# A helical minibinder against ribosomal protein mL53

A phenylalanine on a loop, next to a proline, is the landmark of this site on the large ribosomal subunit protein mL53 from Neoptera. Beside it lie the face of a helix and a strand with backbone groups available for hydrogen bonding. The structures here were modeled, so every effect on binding is a prediction rather than a measurement.

Target sequence: MSVPFQGVLKRSGGITAAIAKQLRTLTLKPVNKVSIKFDPFHHKIEQTRYFMHYITAPKVQKTNLACKFKTEVICDRSDPIVTFKLANGDEVIFKSANLSVLEMFKLYNKHITVLAPKETETAPPIVTKSVKKTTGTKSQPKKK

Starting binder, 63 residues: PSEEEIEELERQFVEFFQELRENPEKFNKLFGGNFSENEIQIYILYLAFRGSEFIEKLKKARQ

Here is the predicted structure of the unmutated complex.
Amino acid sequence: MSVPFQGVLKRSGGITAAIAKQLRTLTLKPVNKVSIKFDPFHHKIEQTRYFMHYITAPKVQKTNLACKFKTEVICDRSDPIVTFKLANGDEVIFKSANLSVLEMFKLYNKHITVLAPKETETAPPIVTKSVKKTTGTKSQPKKK
Amino acid sequence: PSEEEIEELERQFVEFFQELRENPEKFNKLFGGNFSENEIQIYILYLAFRGSEFIEKLKKARQ
Repeated sequence: MSVPFQGVLKRSGGITAAIAKQLRTLTLKPVNKVSIKFDPFHHKIEQTRYFMHYITAPKVQKTNLACKFKTEVICDRSDPIVTFKLANGDEVIFKSANLSVLEMFKLYNKHITVLAPKETETAPPIVTKSVKKTTGTKSQPKKK
Repeated sequence: PSEEEIEELERQFVEFFQELRENPEKFNKLFGGNFSENEIQIYILYLAFRGSEFIEKLKKARQ
């Protein structure tokens, strides 16, 4: 069994770094329930296992402590299904046997994270100086 | 261990977690904790994946 990592910057970190990048922005705030139905002995379960490992991590759970997780373990060799029941009433369903972990996180961020109401939009407090000094109309108060 | 015996082990493995999912008191008694339902669902997920990896290695070792 050969040993490891020889200091190549991209060799071992490329996929893991890409996943970590997706996880930085990922939030469960739009999600009321995450459900997984899976056969642990399914021949294509590996990417689903990794996806669920990351999505259940404490850092991700802290983004929405009210989000419910439901796990259904089956033994009929059916393809795994991950379902996100959103707060807006929609459902997002991943047929995860056919998706990589990175693809699933990209899809999640594209379709679910964008729905997060992280903070109330406030009007920008000010405009910068550049905008208005060029109006240059420190001109006179006019009278009419 | 035959293929039939492994399949039965796999089925019993799954049935165990199906029962625990439905019975949080049984889960807490067995694992000596005071886990919430949500924590139990996540823990079952972890245990099912870890245990299945072990059984899959046994199957490959026989091949």

The binder's first helix lay against the target's F41 loop and the stretch from T71 to R77. Its third helix ran from target K68 and F69, past the target helix, to F41. Each candidate was made from the best design so far, the parent, and compared with it.

## The target helix and the neighboring strand

F49→L and S52→G, both in the third helix, were predicted to strengthen binding. Leucine kept the phenylalanine's contacts with target F38, I45 and R49, reached M52, and made a backbone hydrogen bond to R49. Glycine only grazed target P40 and F41, where serine had packed, and binder E53 lost its salt bridge to target R49. Smaller side chains may have let the helix settle differently, since binder A48 now met target V73. This became the parent.

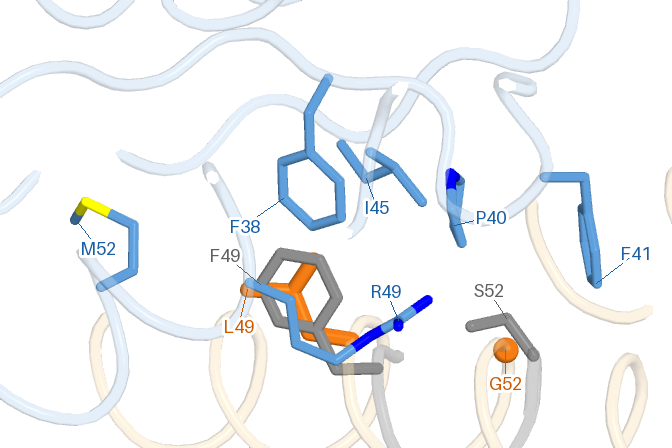
F49→L and S52→G near target F38, P40, F41, I45, R49 and M52, with old side chains gray, new ones orange and target residues blue. In every panel, a dashed line is a polar contact in that particular model; some don't hold up in repeat predictions, and the text doesn't count them.

The next candidate combined V14→T and R21→E in the first helix with L49→V, and ranked far lower. Binder V14 had covered target P40, F41, V73, I74 and C75; the more polar threonine kept only I74 and C75. The shorter V49 retained only target R49. E21 traded arginine's hydrogen bond to the target T71 backbone for contacts along T71 to V73, which probably could not offset the lost hydrophobic packing.

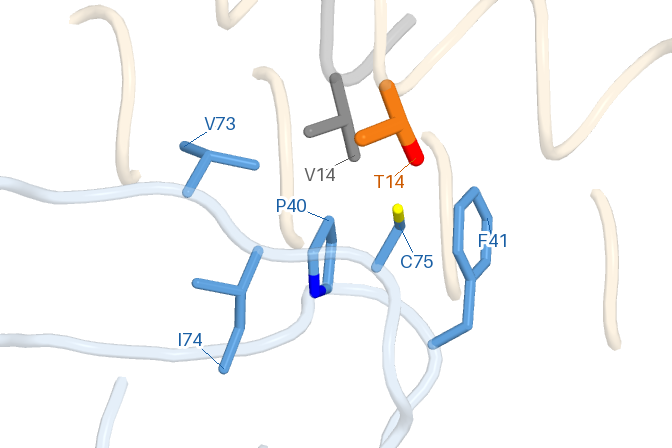
V14→T beside target P40, F41, V73, I74 and C75.

E10→Y and V14→L, with E56→K in the third helix, were predicted to diminish binding sharply. No reliable docking emerged, so the new contacts were unknown. In the parent, E10 had packed on target F41 and paired with R77, while E56 only brushed F41. Leucine may have been too large for the valine's niche.

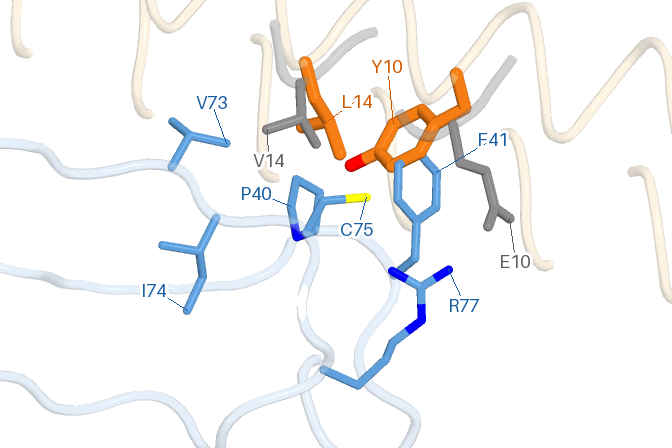
V14→L and E10→Y laid onto the parent's pose, with target P40, F41, V73 and R77.

With R21→S and, in the third helix, Q41→L, the binder was predicted to bind much more weakly. Both original side chains had hydrogen-bonded to the backbone of target T71. Serine scarcely reached it, and leucine kept a bond through its own backbone but lost the packing on target F69 and K70. This strand seemed to favor polar partners that could reach its backbone.

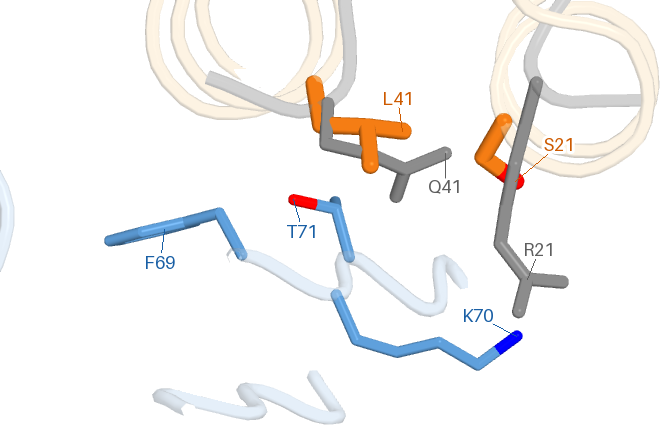
Q41→L and R21→S beside target F69, K70 and T71.

Q41→N, L45→I and I55→V, all in the third helix, gave a candidate expected to be a stronger binder. Asparagine preserved a side-chain hydrogen bond to the target T71 backbone and packed along F69 to T71. Isoleucine held target I36, M52 and T71 but released F38, and valine stayed on target F41. Binder I42 also gained target Q61, and I44 gained T71, suggesting a closer overall fit. All three replacements were carried forward.

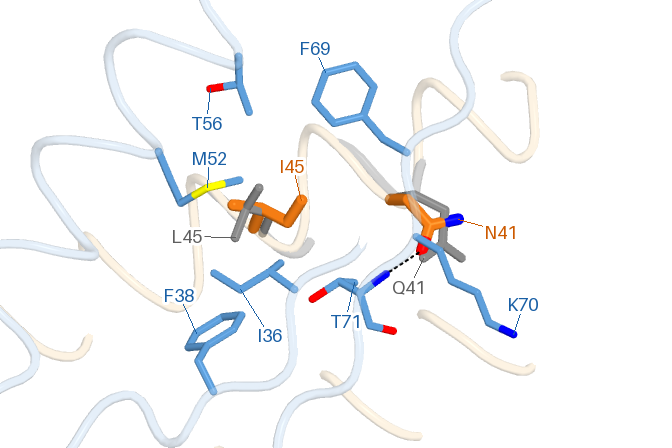
L45→I and Q41→N among target I36, F38, M52, F69, K70 and T71.

## Around the F41 loop

F13→M in the first helix, with I44→V and E53→M in the third, was predicted to boost binding. M13 kept target F41 but gave up P40, while V44 and M53 still packed on target T71 and R49, respectively. The gains lay elsewhere: binder F17 met target V73, A48 met P40, and N41 added a hydrogen bond to the F69 backbone. Other packing was lost, so the contacts did not single out a cause. The candidate became the parent.

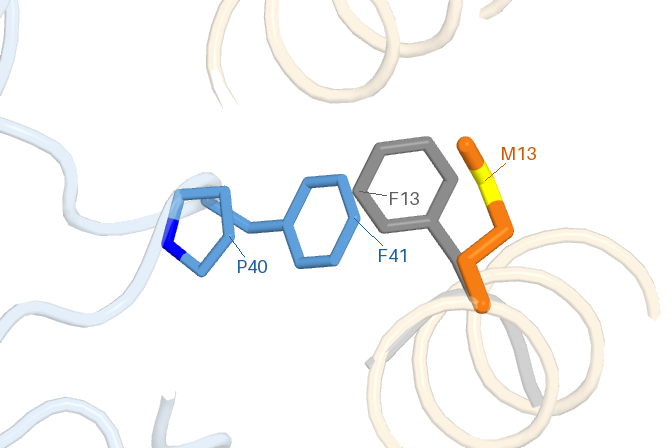
F13→M next to target P40 and F41.

E10→K and A48→Y together ranked far lower, and the complex could not be modeled with confidence. Lysine put a positive charge where glutamate had paired with target R77. Tyrosine demanded much more room in the third helix, where alanine had sat against target F38 and P40. Either repulsion or crowding could have been responsible.

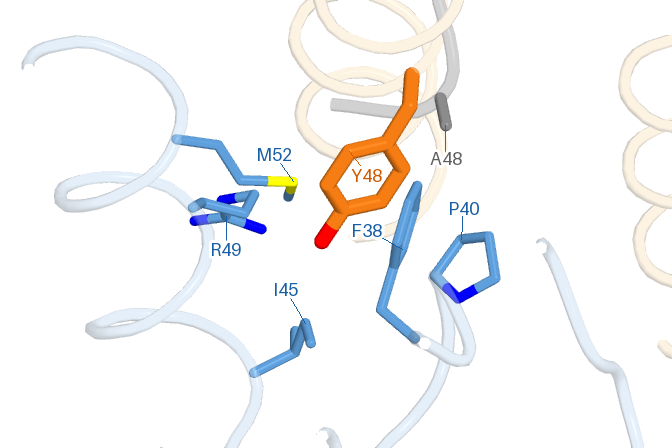
A48→Y with target F38, P40, I45, R49 and M52.

A candidate carrying E10→D and G51→R was expected to be a much weaker binder. Its placement was again uncertain. Aspartate preserved the charge facing target R77 but shortened the reach. Arginine introduced a long, charged side chain where a third-helix glycine had just skimmed target F41, plausibly a poor match for that spot.

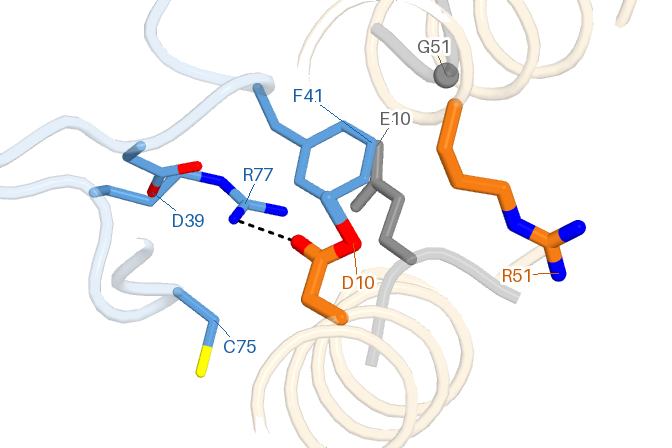
E10→D and G51→R near target D39, F41, C75 and R77.

V14→H, F17→E and I45→T were predicted to weaken binding greatly, and yielded no trustworthy pose. Each made a hydrophobic contact more polar: V14 had sat between the target's F41 loop and C75, F17 on target V73, and I45 on target M52 and T71. Burying polar groups there would probably have cost their hydration with little in return.

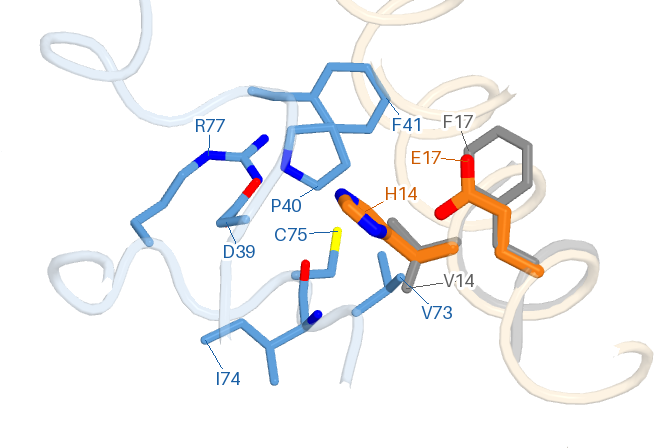
V14→H and F17→E laid onto the parent's pose, with target P40, F41, V73, I74 and C75.

## The strand backbone and the hydrophobic center

R11→L in the first helix and N38→H in the third were predicted to diminish binding. Position 11 hardly touched target C75 with either side chain. N38, however, had hydrogen-bonded to the backbone of target C67 and F69; histidine instead bonded to Q61 and packed on F69. Binder N41 also lost its bond to target F69, so loosening along the strand was the likelier explanation.

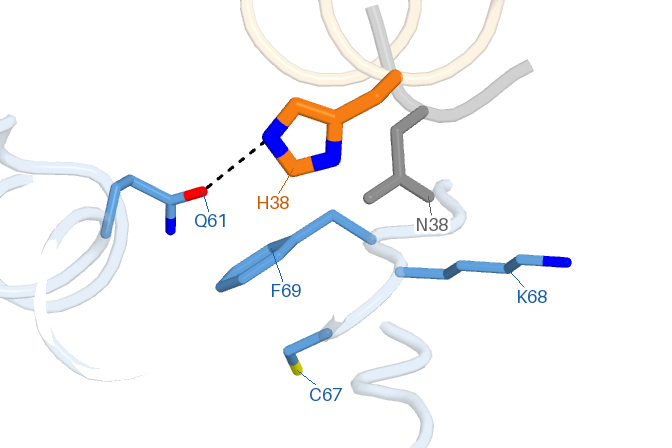
N38→H beside target Q61, C67, K68 and F69.

With L49→F and G51→A, the candidate was predicted to bind more tightly. Leucine had by now been resting on target R49, M52 and H53. The restored phenylalanine left H53 but added F38, I45 and T48, apparently filling the space beside the target helix better. Alanine packed a methyl group on target F41, and it also generally favors a helix more than glycine does. Both were kept in the new parent.

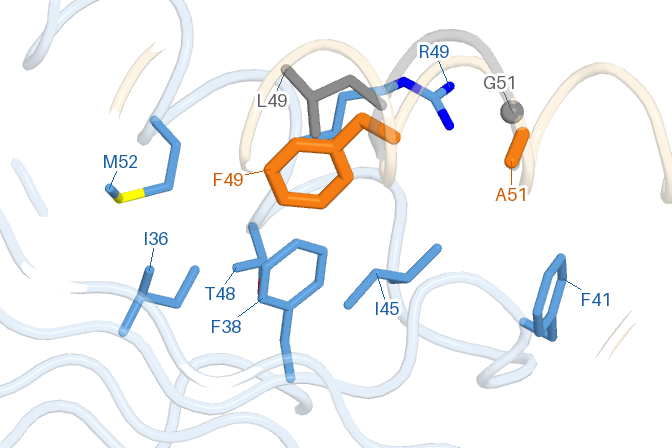
L49→F and G51→A among target F38, F41, I45, T48, R49 and M52.

Q18→R in the first helix, N41→H and A48→Q ranked far lower, with no dependable model of the complex. Q18 had hydrogen-bonded to the backbone of target V73, and N41 to that of F69 and T71; the larger side chains may not have matched that geometry. Glutamine also brought polar bulk to alanine's place against target F38, P40 and V73.

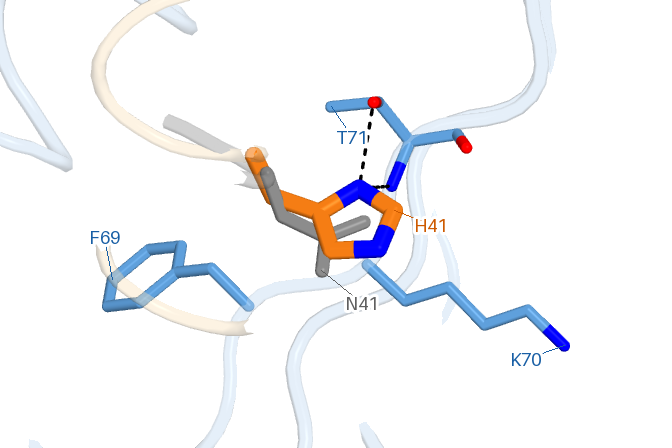
N41→H alongside target F69, K70 and T71.

A much weaker binder was expected from F49→L, R50→P and M53→D. Leucine lost only target T48, aspartate formed a salt bridge with target R49, and binder Y46 gained a hydrogen bond to target T56. However, proline, replacing an arginine with no lasting target contact, could have distorted the third helix. Consistent with that, binder V44 left target T71, and A48 left P40 and V73.

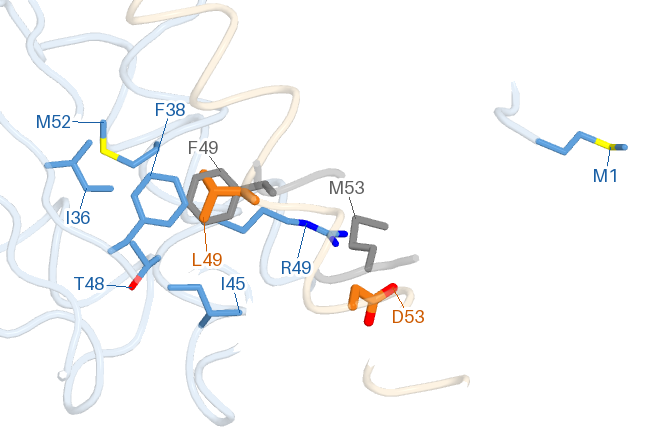
F49→L and M53→D near target F38, I45, T48, R49 and M52.

## The rim and the packing around V73

E10→M and R50→G left predicted binding essentially unchanged. Methionine packed on target F41 and R77 in place of glutamate's packing and salt bridge, and position 50 stayed clear of the target. Binder Y46 gained a hydrogen bond to target T56, while F17 lost V73. The salt bridge thus seemed dispensable in this combination, but the parent was retained.

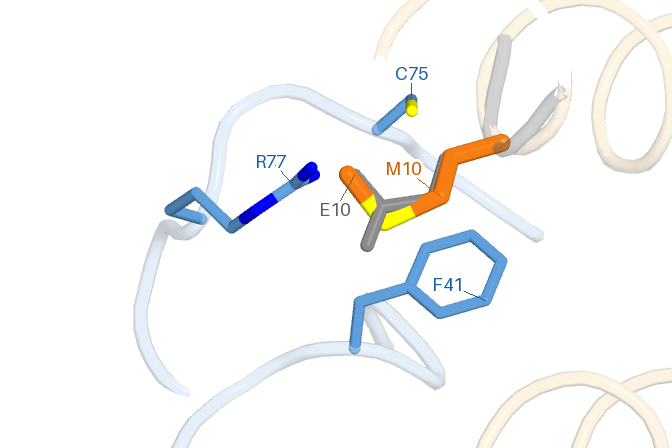
E10→M beside target F41, C75 and R77.

R11→K and F17→G were predicted to weaken binding substantially. Lysine, like arginine, only skirted target C75, whereas glycine gave up the packing on target V73. That small loss hardly explained the size of the effect; removing a large ring may also have destabilized the binder's first helix or its core.

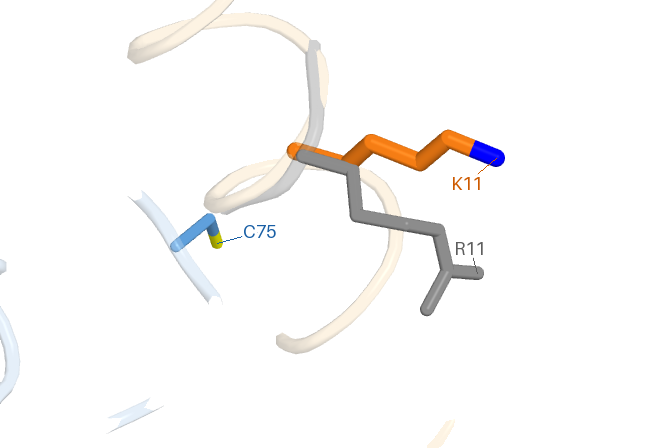
R11→K near target C75.

The pair F17→A and I42→S ranked lower. Alanine still touched target V73, though with much less side chain to offer. Isoleucine, in the third helix, had packed on target T56, Q61 and F69, and serine replaced this with a hydrogen bond to Q61. The polar contact probably did not repay the lost hydrophobic surface.

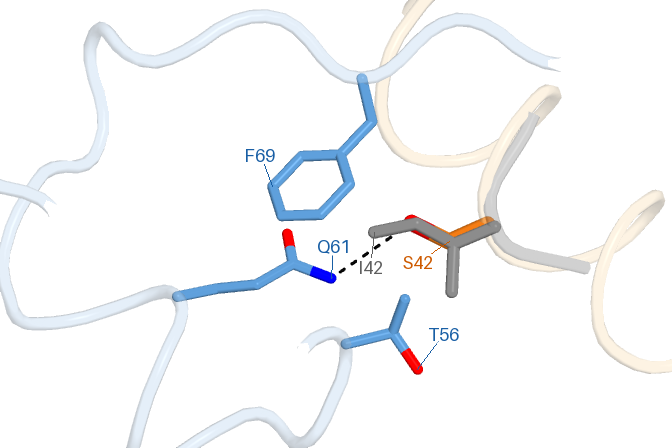
I42→S with target T56, Q61 and F69.

A48→L and M53→L gave a candidate predicted to bind far more weakly. Both leucines kept the old partners: target F38, P40 and V73 for position 48, and R49 for position 53. Yet binder V14 lost target P40 and I74, and F17 lost V73. The extra bulk at position 48 may have wedged the first helix away from the target.

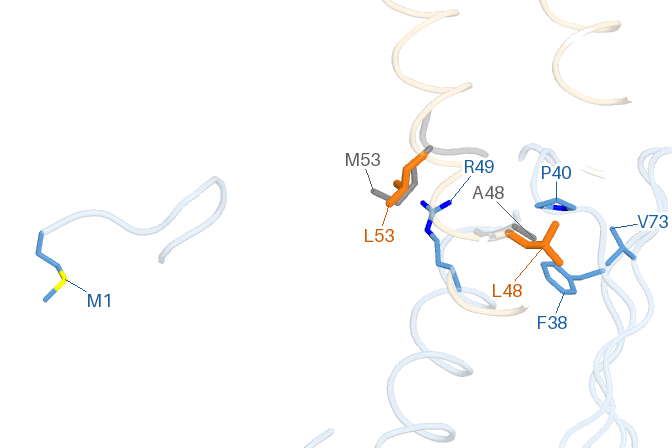
A48→L and M53→L among target F38, P40, R49 and V73.

## What the site favors

The best design was the one produced by L49→F and G51→A. It ranked far higher than the start and had a confidently modeled interface. It carried F13→M, Q41→N, I44→V, L45→I, G51→A, S52→G, E53→M and I55→V, with position 49 back to phenylalanine.

Final binder: PSEEEIEELERQMVEFFQELRENPEKFNKLFGGNFSENEINIYVIYLAFRAGMFVEKLKKARQ

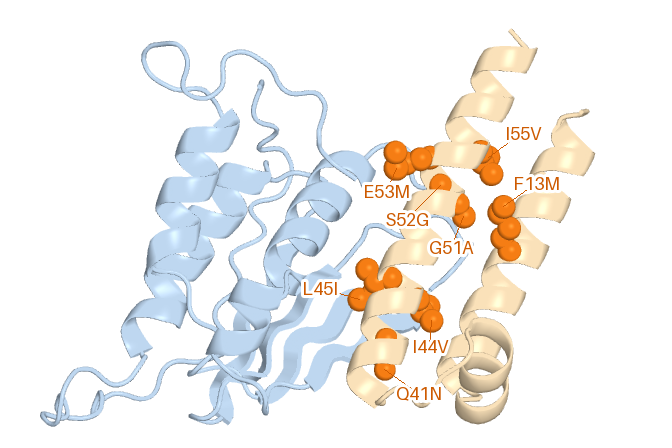
The final complex, target pale blue and binder pale orange, with side chains that differ from the start as orange spheres.

The predictions favored a closely fitted hydrophobic center, although replacements always came in groups and individual roles remain inferences. Binder V14 and A48 suited the tight space around target P40 and V73. F17, I42 and I45 supplied further nonpolar packing, and position 49 took phenylalanine or leucine against the target helix, depending on its neighbors. Target F41 was well served by binder M13, A51 and V55, with glycine at 52. Position 10 accepted glutamate or methionine beside target R77.

Along the target backbone from C67 to V73, the models favored hydrogen-bonding side chains of the right reach: binder Q18, R21, N38 and N41. They argued against losing those bonds, enlarging positions 14 or 48, shrinking F17 or I42, putting polar groups into the hydrophobic center, placing arginine at 51, or introducing proline into the third helix.